The starting design was a 68-residue minibinder with two helices, modelled against a BRCT domain-containing protein.

Target: MSGNDKEPFFVKFLKSPDNSECFFKALESIKEFQSEDYLQVITEEEALKLKENDKSLYICDPFSGIVFDHLKKLGCRIVGPQVVMYCMHHQRYVPRAEHPVYNMVMSDVTVSCTSLEKDKREEVHKYVQMMGGRVYKDLHVSVTHLIAGEVGSKKYLVAANLKKPILLPSWIKTLWEKSQDLKK

Starting binder: MSNKDDPDLWWMLQFIIGLIRRFIKRVIKAIKQYEQFGSPEEAIEFIEEELEELIENIENAIEQYLEQ

Folding the sequences together gives this model.
Amino acid sequence: MSGNDKEPFFVKFLKSPDNSECFFKALESIKEFQSEDYLQVITEEEALKLKENDKSLYICDPFSGIVFDHLKKLGCRIVGPQVVMYCMHHQRYVPRAEHPVYNMVMSDVTVSCTSLEKDKREEVHKYVQMMGGRVYKDLHVSVTHLIAGEVGSKKYLVAANLKKPILLPSWIKTLWEKSQDLKK
Amino acid sequence: MSNKDDPDLWWMLQFIIGLIRRFIKRVIKAIKQYEQFGSPEEAIEFIEEELEELIENIENAIEQYLEQ
């Protein structure tokens, strides 16, 4: 055990030219619940110099570009500003996740997939999770929506009988694109 | 990884400290602006509601951490 393990963890807002109004609102909102001593606004240059995951929470907006990809490759904990706003509104701390979460558009959504190629299924899972939703391999009782590539699978027939919404993968992509356009 | 490297515990504890600071600031503001209340009973009711909310939010944060 070393004394250097006592260094604090930070919440770091990544300043970039394309930051939305929500990014700045999230920065102001978190100050009500988090000491400014552990809150930083960092530049893209500073973020690119990072060589390993420092276990800090990174607030990124948008989820694209070389700096975002760098932080993601290092395995940093990354959320979007709408996640911060959601958490502060509900007076909850930002949860740990093994993947980046951009917003909470799908916070009430749990997805299972059927009749999709592996790469397409993984893409659907990625976007559902980036929008705060959950994914299950099986048609678990908590599944709210089935994403189907085509009709007729056993999962499809069960979901139809249970009257669960059944949607194409394009629905997920459309929600993602809308969430980028409507949120400044 | 040891307990000293638990970032989720750190975040939960810092958030709870933040909730407490927020509560104190709201109570101080209410006392400084006491005239906004029609009676001492209304001021006490406001503070009691804020305290109940604080307790619930602390419990929720601890439950969130324990369920991760």
């Amino acid at each position: 055990m070393s004394g250097n393990d006592k260094e604090p963890f930070f919440v770091k807002f990544l300043k970039s030219p394309d930051n939305s109004e929500c990014f700045f609102k999230a920065l102001e909102s978190i100050k009500e619940f988090q000491s400014e001593d552990y809150l930083q606004v960092i530049t893209e240059e500073e973020a690119l110099k990072l060589k390993e995951n420092d276990k800090s929470l990174y607030i990124c907006d948008p989820f694209s570009g070389i700096v975002f990809d760098h932080l993601k490759k290092l395995g940093c904990r990354i959320v979007g500003p709408q996640v911060v706003m959601y958490c502060m509104h509900h007076q909850r701390y930002v949860p740990r996740a093994e993947h980046p979460v951009y917003n909470m558009v799908m916070s009430d959504v749990t997805v299972s997939c059927t009749s999709l190629e592996k790469d397409k299924r993984e893409e659907v899972h990625k976007y559902v999770q980036m929008m705060g939703g959950r994914v299950y391999k099986d048609l678990h009782v908590s599944v709210t929506h089935l994403i189907a590539g085509e009709v007729g699978s056993k999962k499809y027939l069960v979901a139809a009988n249970l009257k669960k919404p059944i949607l194409l993968p394009s629905w997920i992509k459309t929600l993602w694109e809308k969430s980028q356009d409507l949120k400044k | 990884m040891s307990n000293k490297d638990d970032p989720d515990l750190w975040w939960m504890l810092q958030f709870i400290i933040g909730l407490i600071r927020r509560f104190i600031k709201r109570v101080i503001k209410a006392i400084k602006q006491y005239e906004q209340f029609g009676s001492p009973e209304e001021a006490i009711e406001f503070i009691e509601e804020e305290l109940e909310e604080l307790i619930e939010n602390i419990e929720n944060a601890i439950e969130q951490y324990l369920e991760q």

Helix 1 laid Trp10, Trp11 and Phe15 against a largely aromatic target surface that included Phe9, Phe33, Tyr38 and Tyr93. The binder's Asp8 and Arg22 formed salt bridges with the target's Arg96 and Glu32, while helix 2 ran along the target loop from Gln91 to Tyr93. All structures and outcomes here were computed, not measured. Each round added mutations to the best binder so far, the incumbent.

With D8E, F15L, R22K and E53A, the binder was expected to bind far less tightly. No reliable pose emerged. Its Phe15 had nestled among the target's Phe33, Met88, Gln91, Arg92 and Tyr93, a space leucine may fill poorly. Its Arg22 and Glu53 had both hydrogen-bonded to Gln91, however, so the blame could be shared.

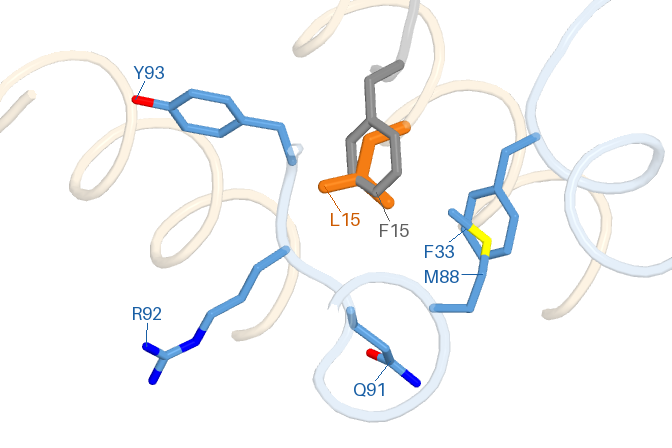
F15L beside the target's Phe33, Met88 and Tyr93, with the old side chain gray, the new one orange and target residues blue. The close-ups each come from a single predicted structure, whose polar contacts are dashed; the description keeps to bonds found in a majority of the models.

The L19F and R22Q variant seemed, in prediction, to bind much more weakly than the incumbent. It had no dependable placement. Both original residues had touched the target's Phe33. A phenylalanine might crowd that spot, and neutral glutamine could not keep the salt bridge to Glu32.

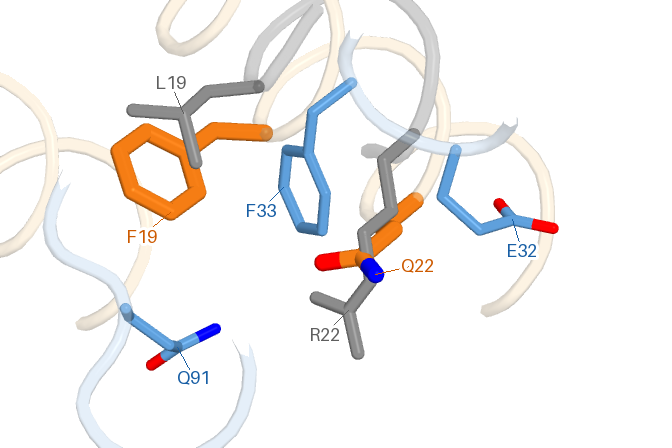
R22Q and L19F near the target's Glu32, Phe33 and Gln91.

K4R, F15Y, Q64M and Y65M were worth a look because they severely impaired predicted binding. The complex became uncertain. The binder's Lys4 had no steady partner to lose, but Gln64 had hydrogen-bonded to the backbone of the target's Tyr93, which a methionine side chain is poorly equipped to do. Tyrosine at 15 may also have pushed a hydroxyl into a snug site.

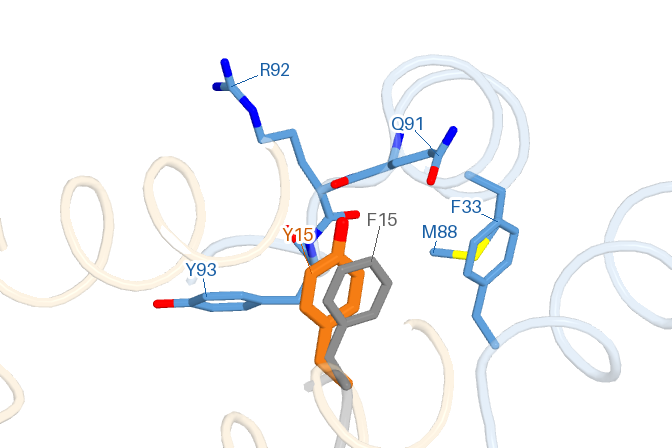
F15Y laid onto the earlier pose, among the target's Phe33, Met88 and Tyr93.

With P7K, R22Q, N57D and Y65I, much looser binding was expected. No pose could be trusted. The binder's Pro7 had rested on the target's Phe9 and Lys55, where a lysine might be repelled. Arg22's charge was gone again, and Asn57, which had hydrogen-bonded to the target's Gln91, became an acid.

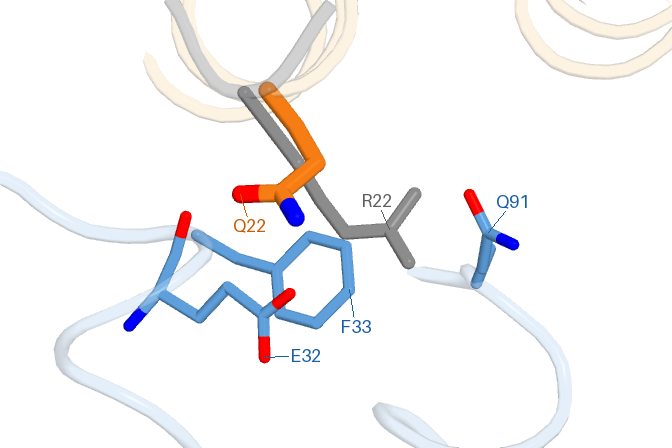
R22Q laid onto the earlier pose, near the target's Glu32, Phe33 and Gln91.

The N60P and A61F variant appeared in the model to bind far less strongly. Its position was unresolved. The original residues had leaned on the target's Arg92 and Tyr93. Proline this deep in a helix breaks backbone hydrogen bonding, and phenylalanine may have needed more room than alanine left.

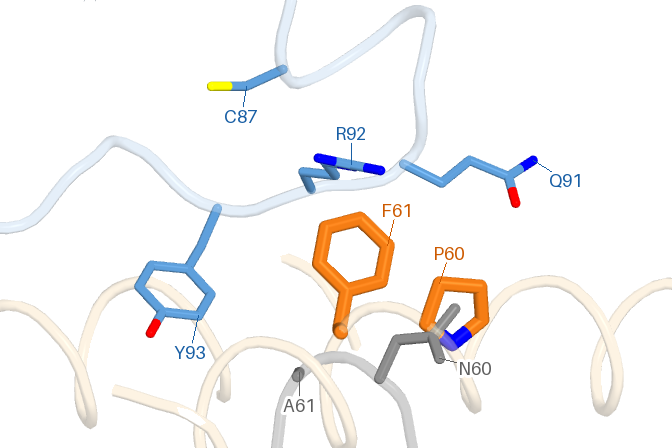
A61F and N60P near the target's Gln91, Arg92 and Tyr93.

Round six, K4Y, P7V, D8S and W10L, reduced predicted binding. Serine at 8 lost the salt bridge to the target's Arg96, which the new Tyr4 only grazed. Val7 kept the target's Lys55 but lost Phe9, and Leu10 held none of tryptophan's contacts with Pro8, Phe9 and Tyr38. This end of the binder had apparently loosened its grip.

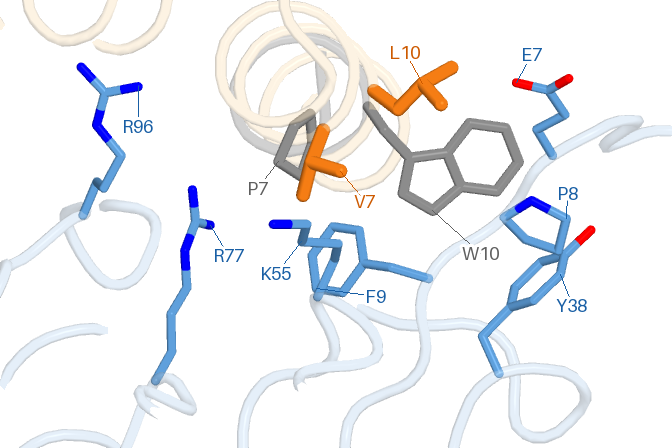
P7V and W10L near the target's Pro8, Phe9, Tyr38 and Lys55.

With D8E, W10P, M12L and Y65F, the binder was expected to bind more tightly. This variant became the incumbent, in a shifted pose. Glu8, one carbon longer than aspartate, bridged the target's Arg77 as well as Arg96, hydrogen-bonded to Tyr93 and lay against Phe9. Pro10, in the first helical turn where proline is often comfortable, kept contact with the target's Tyr38. Leu12 met Tyr93 as methionine had, and Phe65 lay against Tyr93 and Arg96, its backbone hydrogen bond moving to the latter.

Elsewhere, the binder's Asp6 paired with Arg96 and Trp11 reached the target's Ile30 and Gln34, while Arg22 lost its bridge to Glu32. No single mutation could claim the gain, though D8E, also present in round one, was evidently not harmful in every setting.

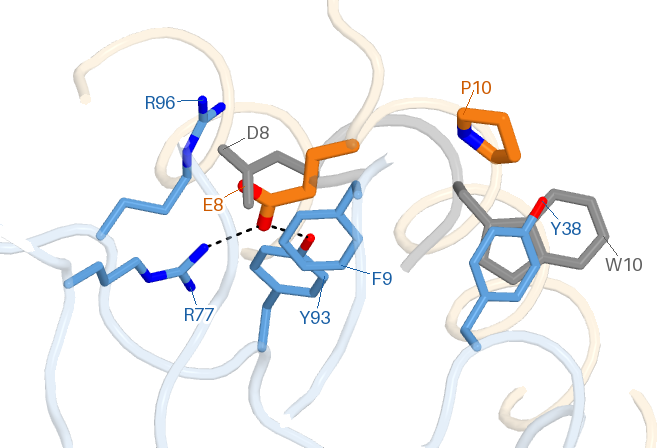
D8E and W10P near the target's Tyr38, Arg77, Tyr93 and Arg96, with the old binder laid onto the new pose.

The D5L and E8I variant seemed, by computation, to bind much less strongly than the new incumbent. No convincing complex formed. The binder's Asp5 had only brushed the target's Lys6, so the likelier cause was isoleucine at 8, which offered no charge to Arg77 or Arg96.

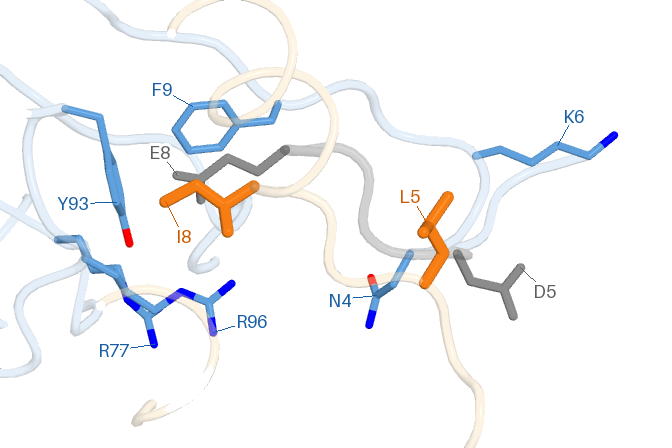
E8I and D5L near the target's Lys6, Arg77 and Arg96.

R21V and E53R were notable for leaving predicted binding about where it was. The incumbent stayed. Its Arg21 had only skimmed the target's Phe33, and valine had no steady partner. Position 53 grazed the target's Gln91 with either charge, suggesting that both sites were peripheral.

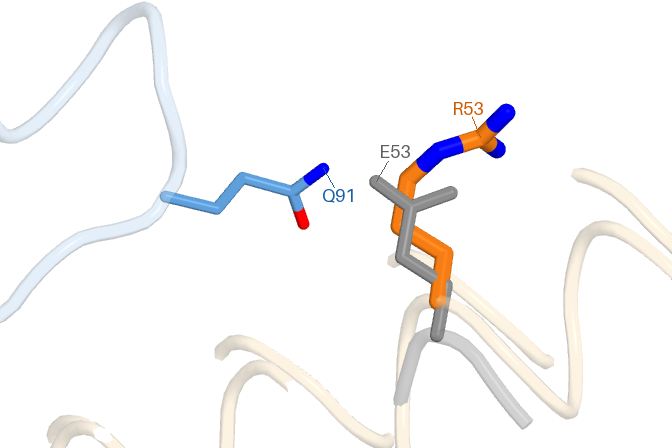
E53R beside the target's Gln91.

With D6Y, P7A, L12M and A61L, weaker binding was expected. Ala7 settled against the target's Phe9, and Met12 and Leu61 both met Tyr93. But Tyr6 gave up the salt bridge to the target's Arg96, and the binder's Glu8 and Phe65 each lost an interaction with it too. The added packing may not have repaid those losses.

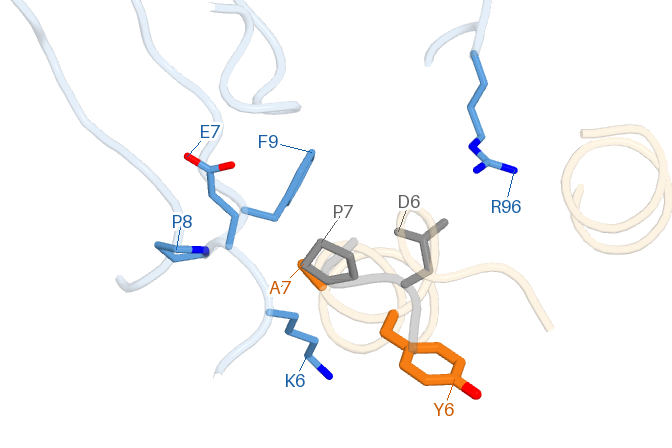
P7A and D6Y near the target's Lys6, Phe9 and Arg96.

The E8W, P10W, W11Q and Q64A variant was predicted to bind far more weakly. It found no credible pose. The binder's Trp11 had sat among the target's Phe9, Val11, Ile30, Tyr38, Leu39 and Tyr93, a greasy hollow that small, polar glutamine would probably fill badly. Glu8's charge and Gln64's hydrogen-bonding amide disappeared at the same time.

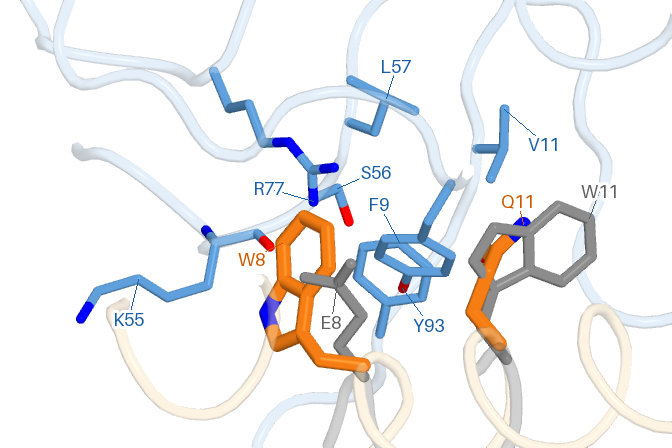
W11Q and E8W laid onto the earlier pose, near the target's Phe9, Val11, Arg77 and Tyr93.

D5E and E53I made little difference to predicted binding. Neither was kept. Glu5 brushed the target's Lys6 just as aspartate had, and Ile53 gave up only a faint contact with Gln91, again pointing to a tolerant rim.

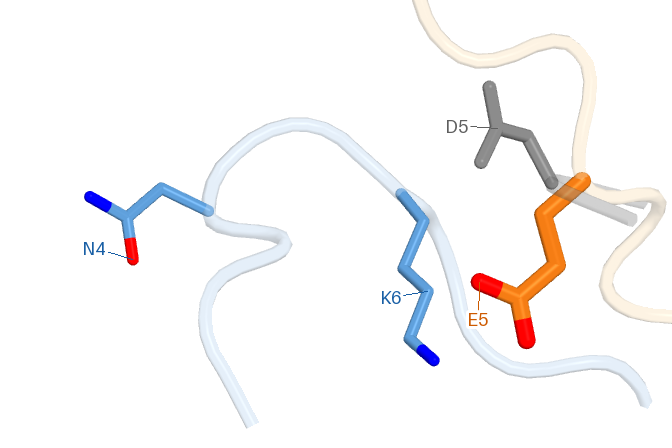
D5E beside the target's Asn4 and Lys6.

With Q64E and E67S, the binder was expected to bind more tightly. Both were carried forward. The binder's Gln64 had hydrogen-bonded to the backbone of the target's Tyr93 and Val94. Glutamate bonded to the backbone of Arg96 instead and lay against Tyr93 and Pro95, while the binder's Ala61 closed on Tyr93. A carboxylate is a good acceptor for a backbone NH, and position 67 had no steady contact either way, so Q64E was the likelier contributor, though it was not tested alone.

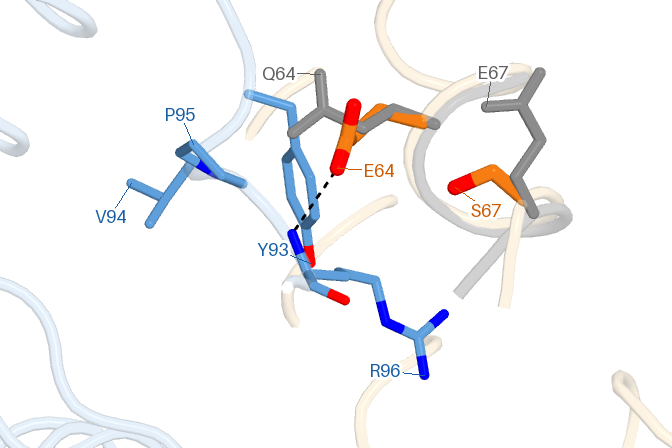
Q64E and E67S beside the target loop from Tyr93 to Arg96.

The E8Y, E53M, A61R and F65W variant seemed, in the model, to bind far less strongly than this incumbent. Its pose was unreliable. Tyrosine could not replace Glu8's salt bridges, and larger residues at 61 and 65 may have crowded the target's Tyr93 and Arg96. Methionine also removed Glu53's hydrogen bond to Gln91, though that position had been forgiving before.

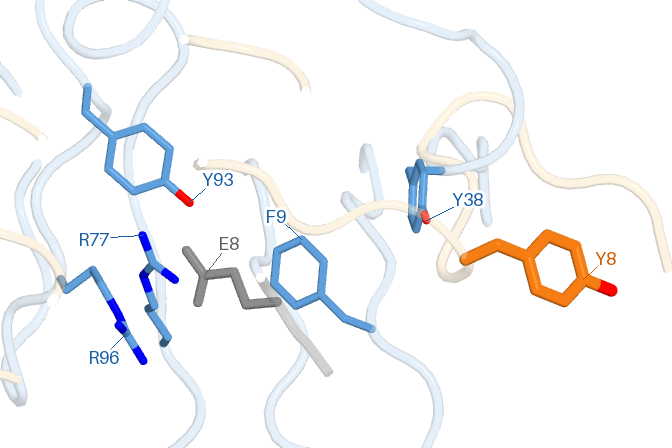
E8Y laid onto the earlier pose, near the target's Arg77, Tyr93 and Arg96.

W11E, L12W, F15Q and G18S stood out for a steep fall in predicted binding. The binder could not be placed with confidence. Its Trp11 and Phe15, the most broadly packed side chains, both turned polar, probably leaving the target's hydrophobic surface poorly covered. Added bulk at 12, against the target's Tyr93, and at 18, near Phe33, could not be judged separately.

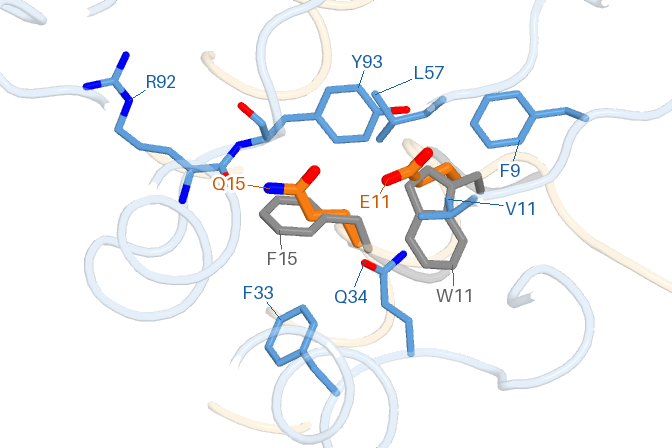
W11E and F15Q laid onto the earlier pose, near the target's Phe9, Val11, Phe33 and Tyr93.

With R22L and F65Y, the binder was expected to bind much less tightly. No trustworthy pose remained. Its Arg22 had lain along the target's Phe33 and Gln91 and hydrogen-bonded to the backbone of Met88, a bond leucine's side chain cannot make. Tyrosine at 65 had been accommodated in the starting design, which cast more suspicion on R22L, although the pose had since shifted.

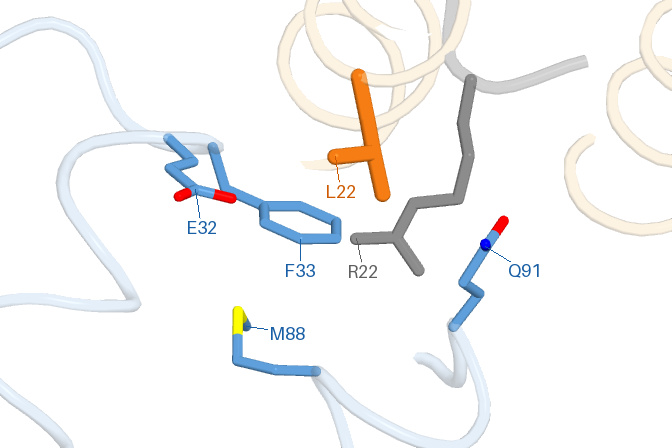
R22L near the target's Phe33, Met88 and Gln91.

The best design overall came from round thirteen and carried D8E, W10P, M12L, Q64E, Y65F and E67S. It was predicted to bind far better than the start, with a confidently modelled interface.

Final binder: MSNKDDPELPWLLQFIIGLIRRFIKRVIKAIKQYEQFGSPEEAIEFIEEELEELIENIENAIEEFLSQ

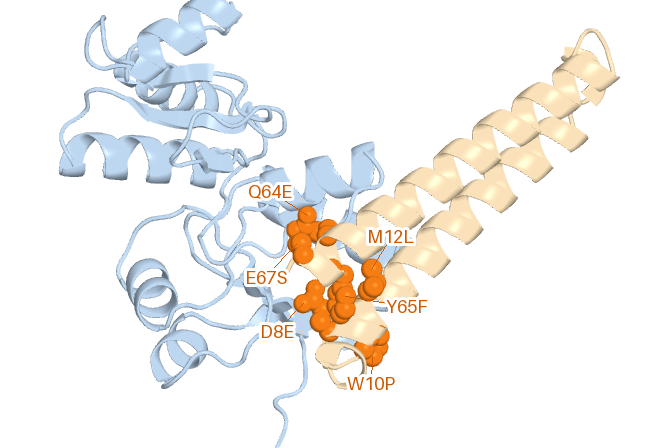
The final complex, with the target pale blue, the binder pale orange and side chains that differ from the start as orange spheres.

Since mutations always came in groups, the lessons for individual positions are inferences. The predictions favor large hydrophobic rings on helix 1: tryptophan at 11 for the hollow around the target's Phe9, Val11 and Ile30, and phenylalanine at 15 between Phe33, Met88 and Tyr93. They favor acids around the target's Arg96, with aspartate at binder position 6, glutamate at 8 reaching Arg77 too, and glutamate at 64 meeting the backbone. Arginine at 22 appears worth keeping for its long, flat reach and hydrogen bonding, as every variant that replaced it fared far worse.

Pro10, Leu12, Ala61 and Phe65 completed the binder's favored packing, while positions 5, 21 and 53 showed room for variation. The predictions argue against polar replacements at 11 and 15, losing the charge at 6 or 8, extra bulk at 61 and proline within helix 2.